Client: The target is a DUF6527 family protein from Acinetobacter, possibly just one domain of it, and the binder is a nanobody.

Target sequence: MKVQDFDGWYEHKCPGCNELHFIAVDEPFENGQQWTFNRDVNKPTFSPSINIVGKCHYFIKDGFIQYCSDSKHELAGQTIELPDMG

Starting nanobody: EVQLQESGGGLVQAGGSLRLSCAASGSNIGDKYMGWYRQAPGKQREVVAVIATNGYTKYVDSVKGRFTISRDNAKNTVYLQMNSLKPEDTAVYYCNVLALFGYDDSEWGKGTLVTVSS

Predicted structure:
């Protein structure tokens, strides 16, 4: 699976940051942000984009991570397949 | 940049308890989401518990009811109370900042080893 439930959030690997990121789905973040999710852990789509300001900005669509050009890493502007969580 | 030092690990029999500490320096953690992670041999690092700035907590299902994350902002420290330990909890435990919607510059510490014997 490319994303995994974490107590009302979903987690995924970010190859660009080389770390895990979280997306608020069933419960929002403290700032009220919350995303929609197609409930497909193998071909996930989240909406809208995920923006960790100053670090990483991307879309996840059909199991692919699409980095925006303002991401602060070497994969900015590229689209790659999400790695499996393990 | 936040610098993190984990401690409190050790060898414990199944059913036992340990309390892990994570001392932070270089920045205050009171305005940051903090997490405990673990990595068992041959496995990928997984998130175990998260604590929000307002004190709200989240846990991976396998530790719910057994582990408690907490923080003491005056000491710039995060804790993980681990009760009813199982051999499956054997791992190196790490703490770190979670970058959810803003930039946080941090590096992984060395971690603290927890070994649970049957």
């Amino acid at each position: 699976m490319k994303v995994q439930d974490f107590d009302g959030w979903y987690e995924h690997k970010c190859p660009g940051c080389n770390e895990l990121h979280f997306i608020a789905v069933d419960e929002p973040f403290e700032n009220g942000q919350q995303w929609t999710f197609n409930r497909d852990v193998n071909k996930p789509t989240f909406s809208p984009s995920i923006n960790i300001v100053g670090k990483c900005h991307y879309f996840i669509k059909d199991g692919f991570i699409q980095y925006c050009s303002d991401s602060k890493h070497e994969l900015a502007g590229q689209t790659i397949e999400l790695p499996d969580m393990g | 940049e936040v610098q993190l030092q984990e401690s409190g690990g050790g060898l414990v029999q199944a059913g036992g308890s340990l309390r892990l500490s994570c001392a932070a320096s270089g920045s205050n953690i009171g305005d940051k989401y903090m997490g405990w992670y673990r990595q068992a041999p041959g496995k990928q690092r997984e998130v175990v518990a998260v604590i929000a700035t307002n004190g709200y907590t989240k846990y991976v299902d396998s530790v719910k009811g057994r582990f408690t994350i907490s923080r003491d902002n005056a000491k710039n420290t995060v804790y993980l109370q681990m009760n009813s330990l199982k051999p499956e909890d054997t791992a190196v435990y790490y703490c770190n900042v979670l970058a959810l919607f803003g930039y946080d510059d941090s590096e992984w510490g060395k971690g603290t080893l927890v070994t649970v014997s049957s």

Where do they meet?

Consultant: At a patch of target strands and loops where the aromatic Phe6, Trp9, Phe22 and Phe29 lie alongside the acidic Asp7 and Glu30. All structures and binding effects here are model predictions, with no measurement behind them. Numbering is sequential along each chain, without an antibody scheme. Each variant is compared with the template, the best design up to that point.

Client: What does Leu98Phe/Phe101Gly do? In the binder's CDR3, Leu98 rests on target Phe22, and Phe101 on target Phe29 and Asn31.

Consultant: Predicted affinity falls sharply. Phe98 reaches target Trp9 too, and Gly101 forms a backbone hydrogen bond with target Phe22, but the ring against Phe29 is gone. Binder Leu100 also leaves Phe22, suggesting a disturbed loop.

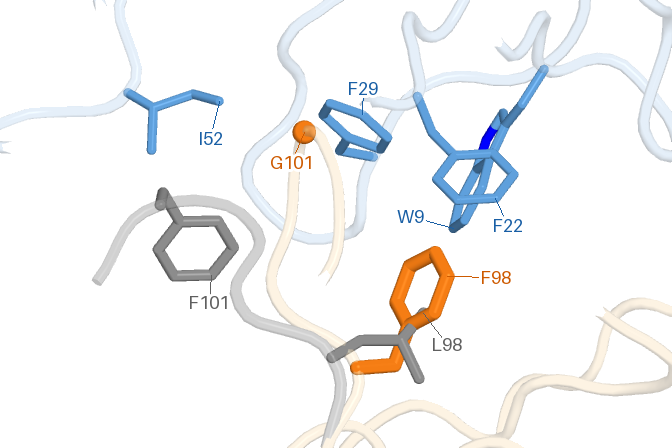
Leu98Phe/Phe101Gly near target Trp9, Phe22, Phe29 and Ile52, with old side chains gray, new ones orange and target residues blue. Each close-up shows one of several predicted models, with close polar atoms joined by dashes; the text follows the consensus of the predictions, so the two can differ.

Client: And Tyr33Asn/Gly102Asp? Tyr33, in CDR1, lies against target Trp9 and Glu30 and hydrogen-bonds to the latter. Gly102, in CDR3, grazes target Ile52 and Val53.

Consultant: It scores far below the template. The complex cannot be placed reliably, so its contacts are unknown. Losing the ring or putting a charge beside hydrophobic residues could each be responsible.

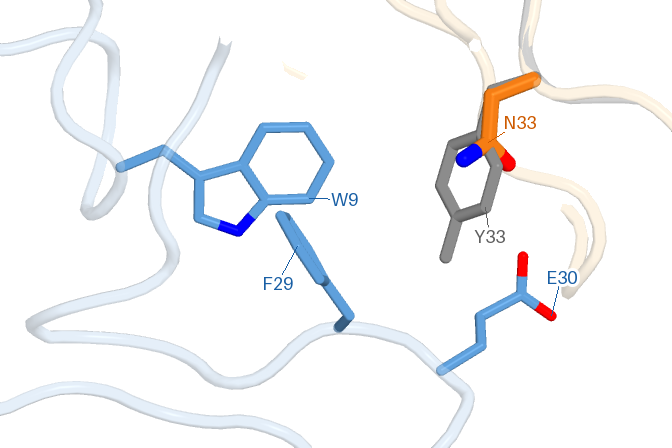
Tyr33Asn overlaid on the template's pose, near target Trp9, Phe29 and Glu30.

Client: What about Leu98Tyr alone, replacing the leucine on target Phe22?

Consultant: The predicted effect is strongly negative, and no trustworthy arrangement emerges. A rigid ring with a hydroxyl may fit poorly in the leucine's space.

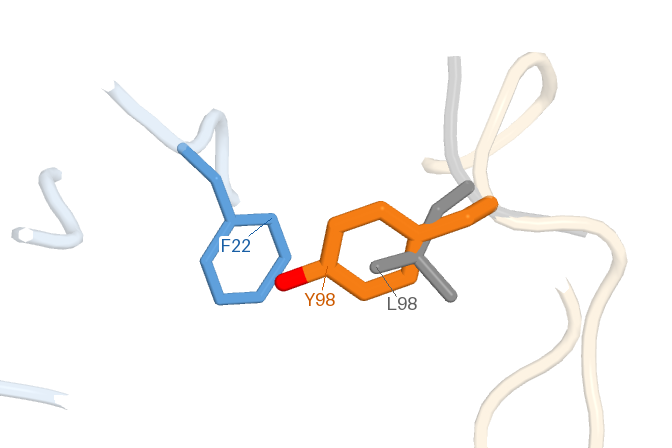
Leu98Tyr overlaid on the template's pose, beside target Phe22.

Client: Leu98Phe/Phe101Met changes the residues on target Phe22 and on Phe29 and Asn31. How does it fare?

Consultant: Predicted affinity falls. Phe98 meets target Trp9 and Phe22, while Met101 keeps Phe29 and reaches target Trp35, Ile50 and Ile52. Binder Leu100 loses Phe22 and binder Ala52 loses target Glu30, so the new contacts may come at the expense of existing ones.

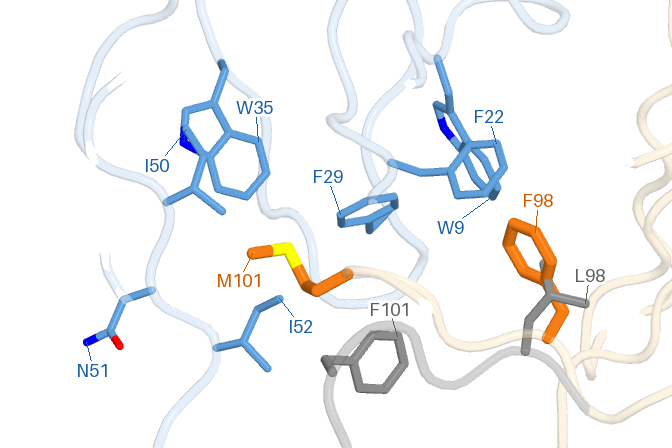
Leu98Phe/Phe101Met among target Trp9, Phe22, Phe29, Trp35, Ile50 and Ile52.

Client: Binder Ala52, in CDR2, touches target Glu30. What happens with Ala52Glu?

Consultant: Predicted affinity rises, and this becomes the template. The longer side chain lies against target Trp9 as well as Glu30. That added contact may outweigh the repulsion expected between neighboring glutamates.

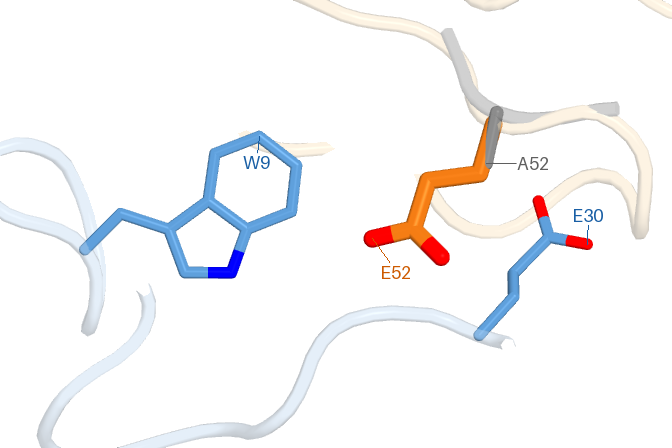
Ala52Glu beside target Trp9 and Glu30.

Client: And Gly102Thr, where the glycine skims target Ile52 and Val53?

Consultant: The predicted effect is neutral, so the template stays. Threonine touches that pair just as lightly, apparently adding little, and binder Thr53 loses some contact with target Glu30.

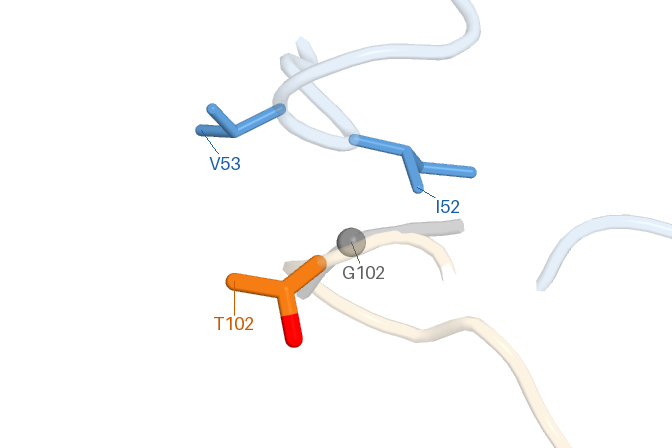
Gly102Thr near target Ile52 and Val53.

Client: What of Tyr33Phe/Leu98Phe? The tyrosine contacts target Trp9 and hydrogen-bonds to Glu30, and the leucine contacts target Phe22.

Consultant: This variant scores far below the template. Phe33 touches only Glu30, without the hydrogen bonds. Phe98 gains Trp9, but binder Val50 loses it and Leu100 loses Phe22. Both the missing hydroxyl and the bulkier residue at 98 may contribute.

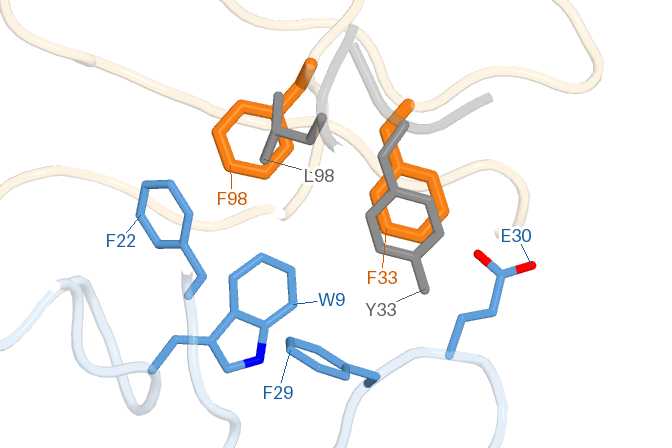
Tyr33Phe/Leu98Phe near target Trp9, Phe22, Phe29 and Glu30.

Client: Take Tyr33Phe/Tyr103Met. Besides Tyr33 on target Trp9 and Glu30, it alters CDR3's Tyr103, which touches target Lys55 and bonds backbone to backbone with target Val53.

Consultant: The predicted effect is negative. Met103 preserves both interactions, and Phe33 still meets Trp9 and Glu30. The lost hydrogen bonds to Glu30 are a plausible cause, though the changes are not separated.

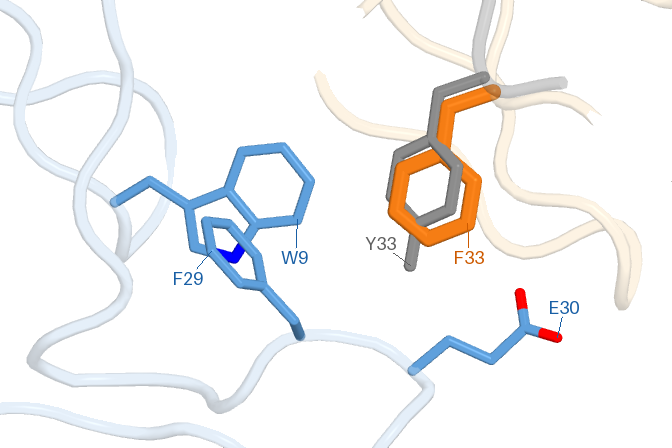
Tyr33Phe near target Trp9, Phe29 and Glu30.

Client: How about Tyr56Asn/Asp104Pro, in CDR2 and CDR3? Neither old residue holds a consistent target contact in the template.

Consultant: It scores above the template, and both changes carry forward. Neither new residue engages the target, and binder Tyr103 even lets go of target Val53 and Lys55, so contacts do not explain the gain. Proline might stiffen CDR3, but that is speculation.

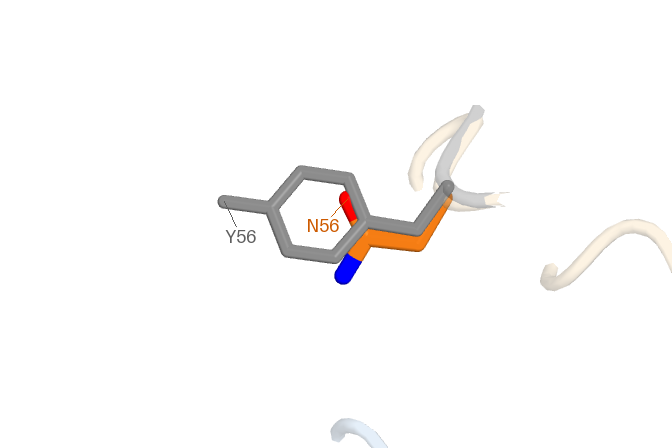
Tyr56Asn, with no target residue close enough to draw.

Client: And Thr53His/Tyr59Ala in CDR2? Thr53 hydrogen-bonds to target Glu30, and Tyr59's backbone to target Asp7.

Consultant: Predicted affinity falls. Those bonds persist and His53 adds contact with Glu30, but binder Val60 loses target Phe6. Perhaps the tyrosine helps position its neighbor.

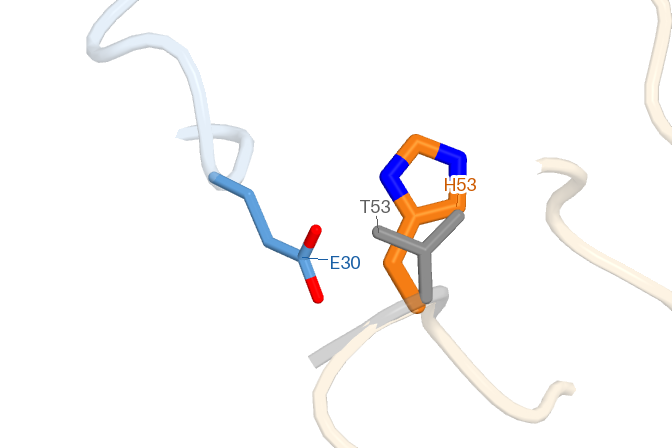
Thr53His beside target Glu30.

Client: What does Leu98Arg/Phe101Leu do to the contacts with target Phe22, Phe29 and Asn31?

Consultant: Predicted affinity falls steeply. Arg98 still meets Phe22 and Leu101 meets Phe29, but the binder shifts, breaking hydrogen bonds from its Tyr33 to target Glu30's backbone and its Gln44 to target Lys13. A charge against an aromatic patch and the missing ring are both suspects.

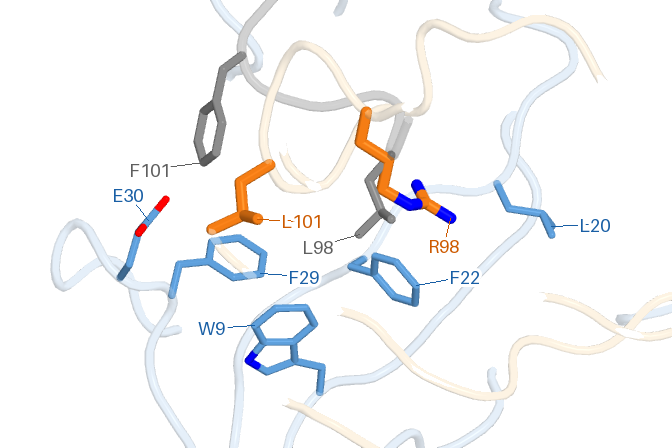
Leu98Arg/Phe101Leu near target Trp9, Leu20, Phe22, Phe29 and Glu30.

Client: CDR2's Thr57 only brushes target Asp7. Does Thr57Asn matter?

Consultant: Predicted affinity is essentially unchanged, and the template stays. Asparagine is equally marginal there, which suggests a peripheral position.

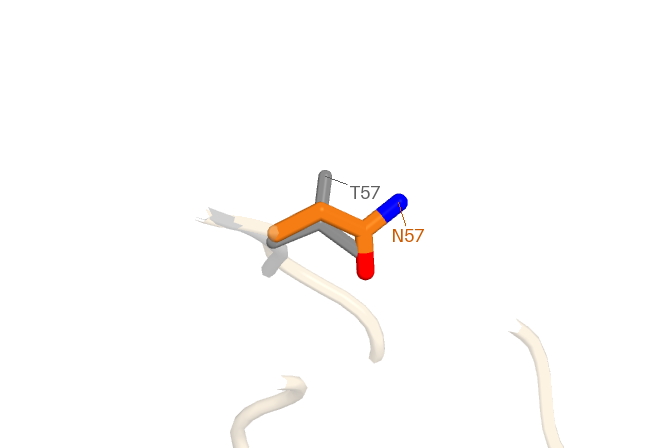
Thr57Asn, with no target residue within drawing range.

Client: Then Thr57Ile/Phe101Trp, changing that light touch on target Asp7 and the ring on target Phe29 and Asn31?

Consultant: The predicted effect is negative and large. Ile57 stays peripheral, while Trp101 meets target Asn31 and Gln33 and leaves Phe29. Losing that aromatic partner is the likelier cause.

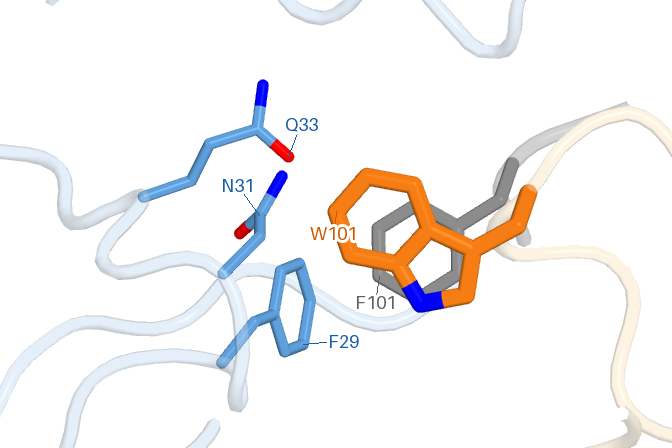
Phe101Trp near target Phe29, Asn31 and Gln33.

Client: What about Gly102Ile, at the glycine that grazes target Ile52 and Val53?

Consultant: It scores below the template. Isoleucine hardly engages them, although binder Phe101 and Tyr103 gain backbone bonds to target Val53. Since threonine was tolerated, the larger side chain may force a less favorable loop shape.

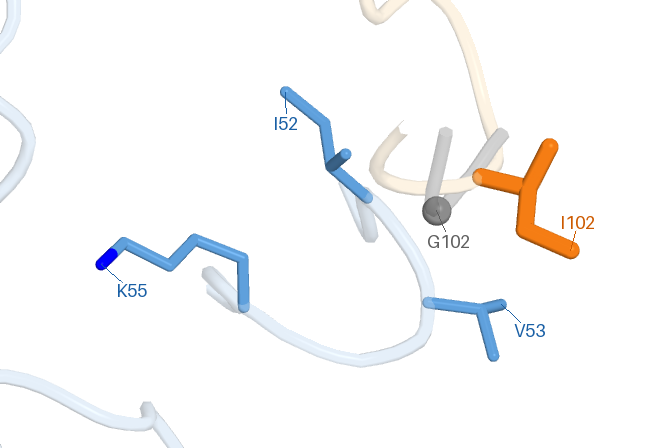
Gly102Ile near target Ile52, Val53 and Lys55.

Client: And Phe101Ile alone, replacing the ring on target Phe29 and Asn31?

Consultant: Predicted affinity falls a long way. Isoleucine loses both partners and only skims target Ile52. Being hydrophobic seems insufficient here without the ring's reach and flat shape.

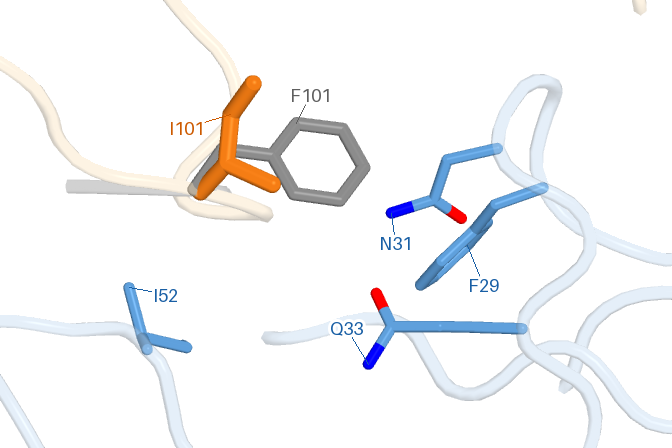
Phe101Ile near target Phe29, Asn31, Gln33 and Ile52.

Client: Binder Tyr103 now has no lasting target contact. What does Tyr103Phe give?

Consultant: A negative predicted effect. Phenylalanine makes only glancing contact with target Lys55, and the contacts leave the decline unexplained.

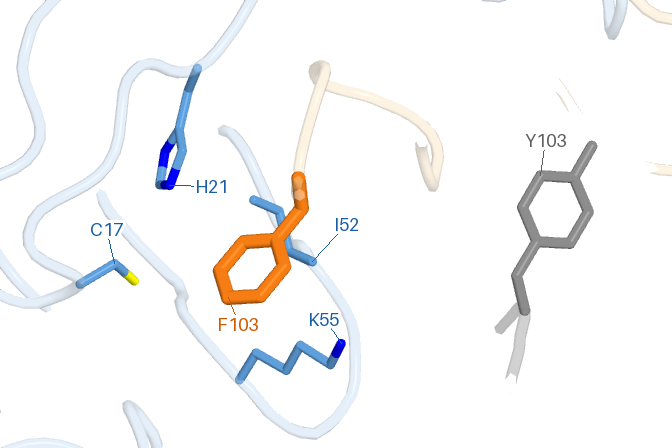
Tyr103Phe near target Cys17, His21, Ile52 and Lys55.

Client: How does Glu52Leu/Phe101Tyr compare? Glu52 lies against target Trp9 and Glu30, and Phe101 against target Phe29 and Asn31.

Consultant: It scores below the template, despite new hydrogen bonds from binder Pro104's backbone to target Lys55 and binder Ser106 to target Glu19. Leu52 keeps both partners, whereas Tyr101 loses Phe29, which may be the cost.

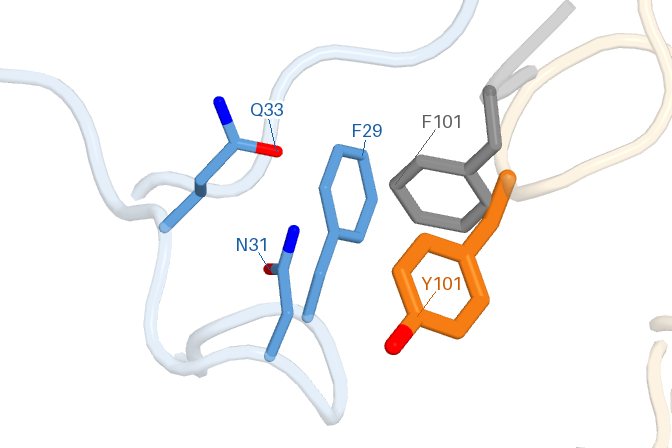
Phe101Tyr near target Phe29, Asn31 and Gln33.

Client: And Asn54Leu/Ser106Leu? Asn54, in CDR2, touches target Glu30 and bonds to it through the backbone. Ser106, in CDR3, has no regular partner.

Consultant: The predicted effect is positive, and both changes enter the template. Leu54 keeps the same interactions, as a backbone bond needs no polar side chain. Leu106 stays unengaged, and binder Asp105 comes near the like-charged target Glu19. These contacts offer no clear reason for the gain.

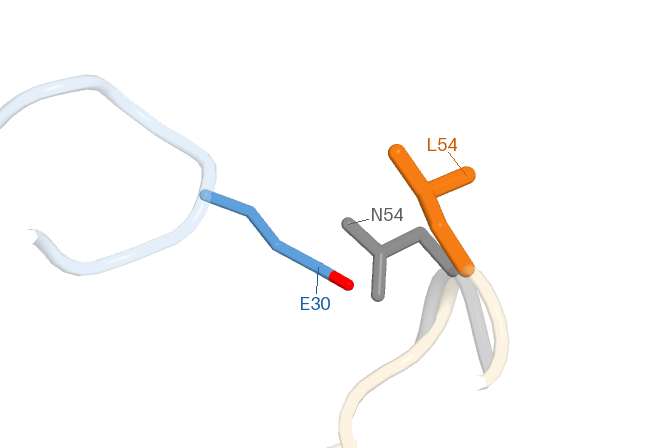
Asn54Leu beside target Glu30.

Client: What about Leu98Glu/Phe101Trp, at the residues on target Phe22 and on Phe29 and Asn31?

Consultant: Predicted affinity falls heavily. Trp101 touches Phe29 and bonds to Phe22's backbone, but Glu98 disengages and binder Tyr33 loses target Trp9. A carboxylate probably suits this hydrophobic spot poorly, though tryptophan may share the blame.

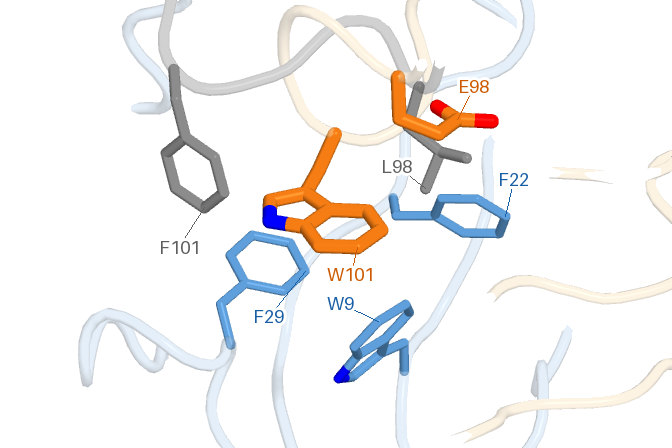
Leu98Glu/Phe101Trp near target Trp9, Phe22 and Phe29.

Client: Which design is best overall?

Consultant: The one carrying Ala52Glu/Asn54Leu/Tyr56Asn/Asp104Pro/Ser106Leu. Its predicted affinity is far above the start's, and its interface is modelled with confidence.

Final sequence: EVQLQESGGGLVQAGGSLRLSCAASGSNIGDKYMGWYRQAPGKQREVVAVIETLGNTKYVDSVKGRFTISRDNAKNTVYLQMNSLKPEDTAVYYCNVLALFGYPDLEWGKGTLVTVSS

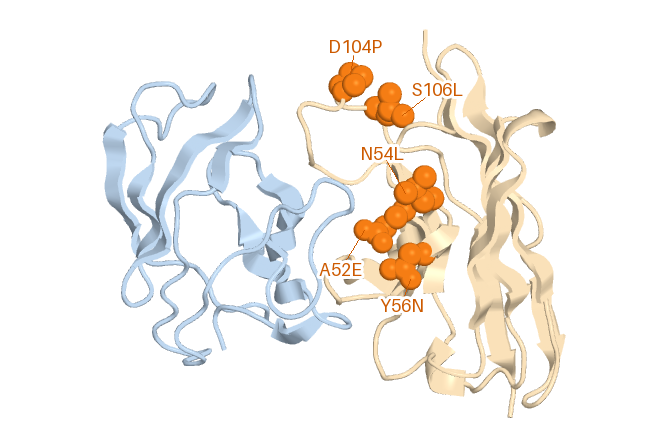
The final complex, with the target pale blue, the binder pale orange and side chains differing from the start as orange spheres.

Client: So what does this target want from a binder?

Consultant: The predictions favor keeping leucine at binder position 98 against target Phe22, phenylalanine at 101 against target Phe29 and Asn31, and tyrosine at 33 to meet target Trp9 and hydrogen-bond to Glu30. Every variant altering one of these scores lower, although Tyr33 is never changed alone. At 52 they favor glutamate over alanine, apparently for its reach to Trp9.

Binder Val47, Val50, Lys58 and Val60 cover target Phe6, Lys64 forms a salt bridge with target Asp7, and Gln44 bonds to target Lys13, though none is varied. Backbone bonds from binder 53 and 54 hold target Glu30. Leu54 with Leu106, and Asn56 with Pro104, are favored as pairs, for unclear reasons.

The predictions argue against rings or charges at 98, substitutes for Phe101, removing the hydroxyl of Tyr33 or Tyr103, and isoleucine at 102, where glycine or threonine serves. Extra contacts alone do not ensure higher predicted affinity, especially when those on the target's aromatic patch are disturbed.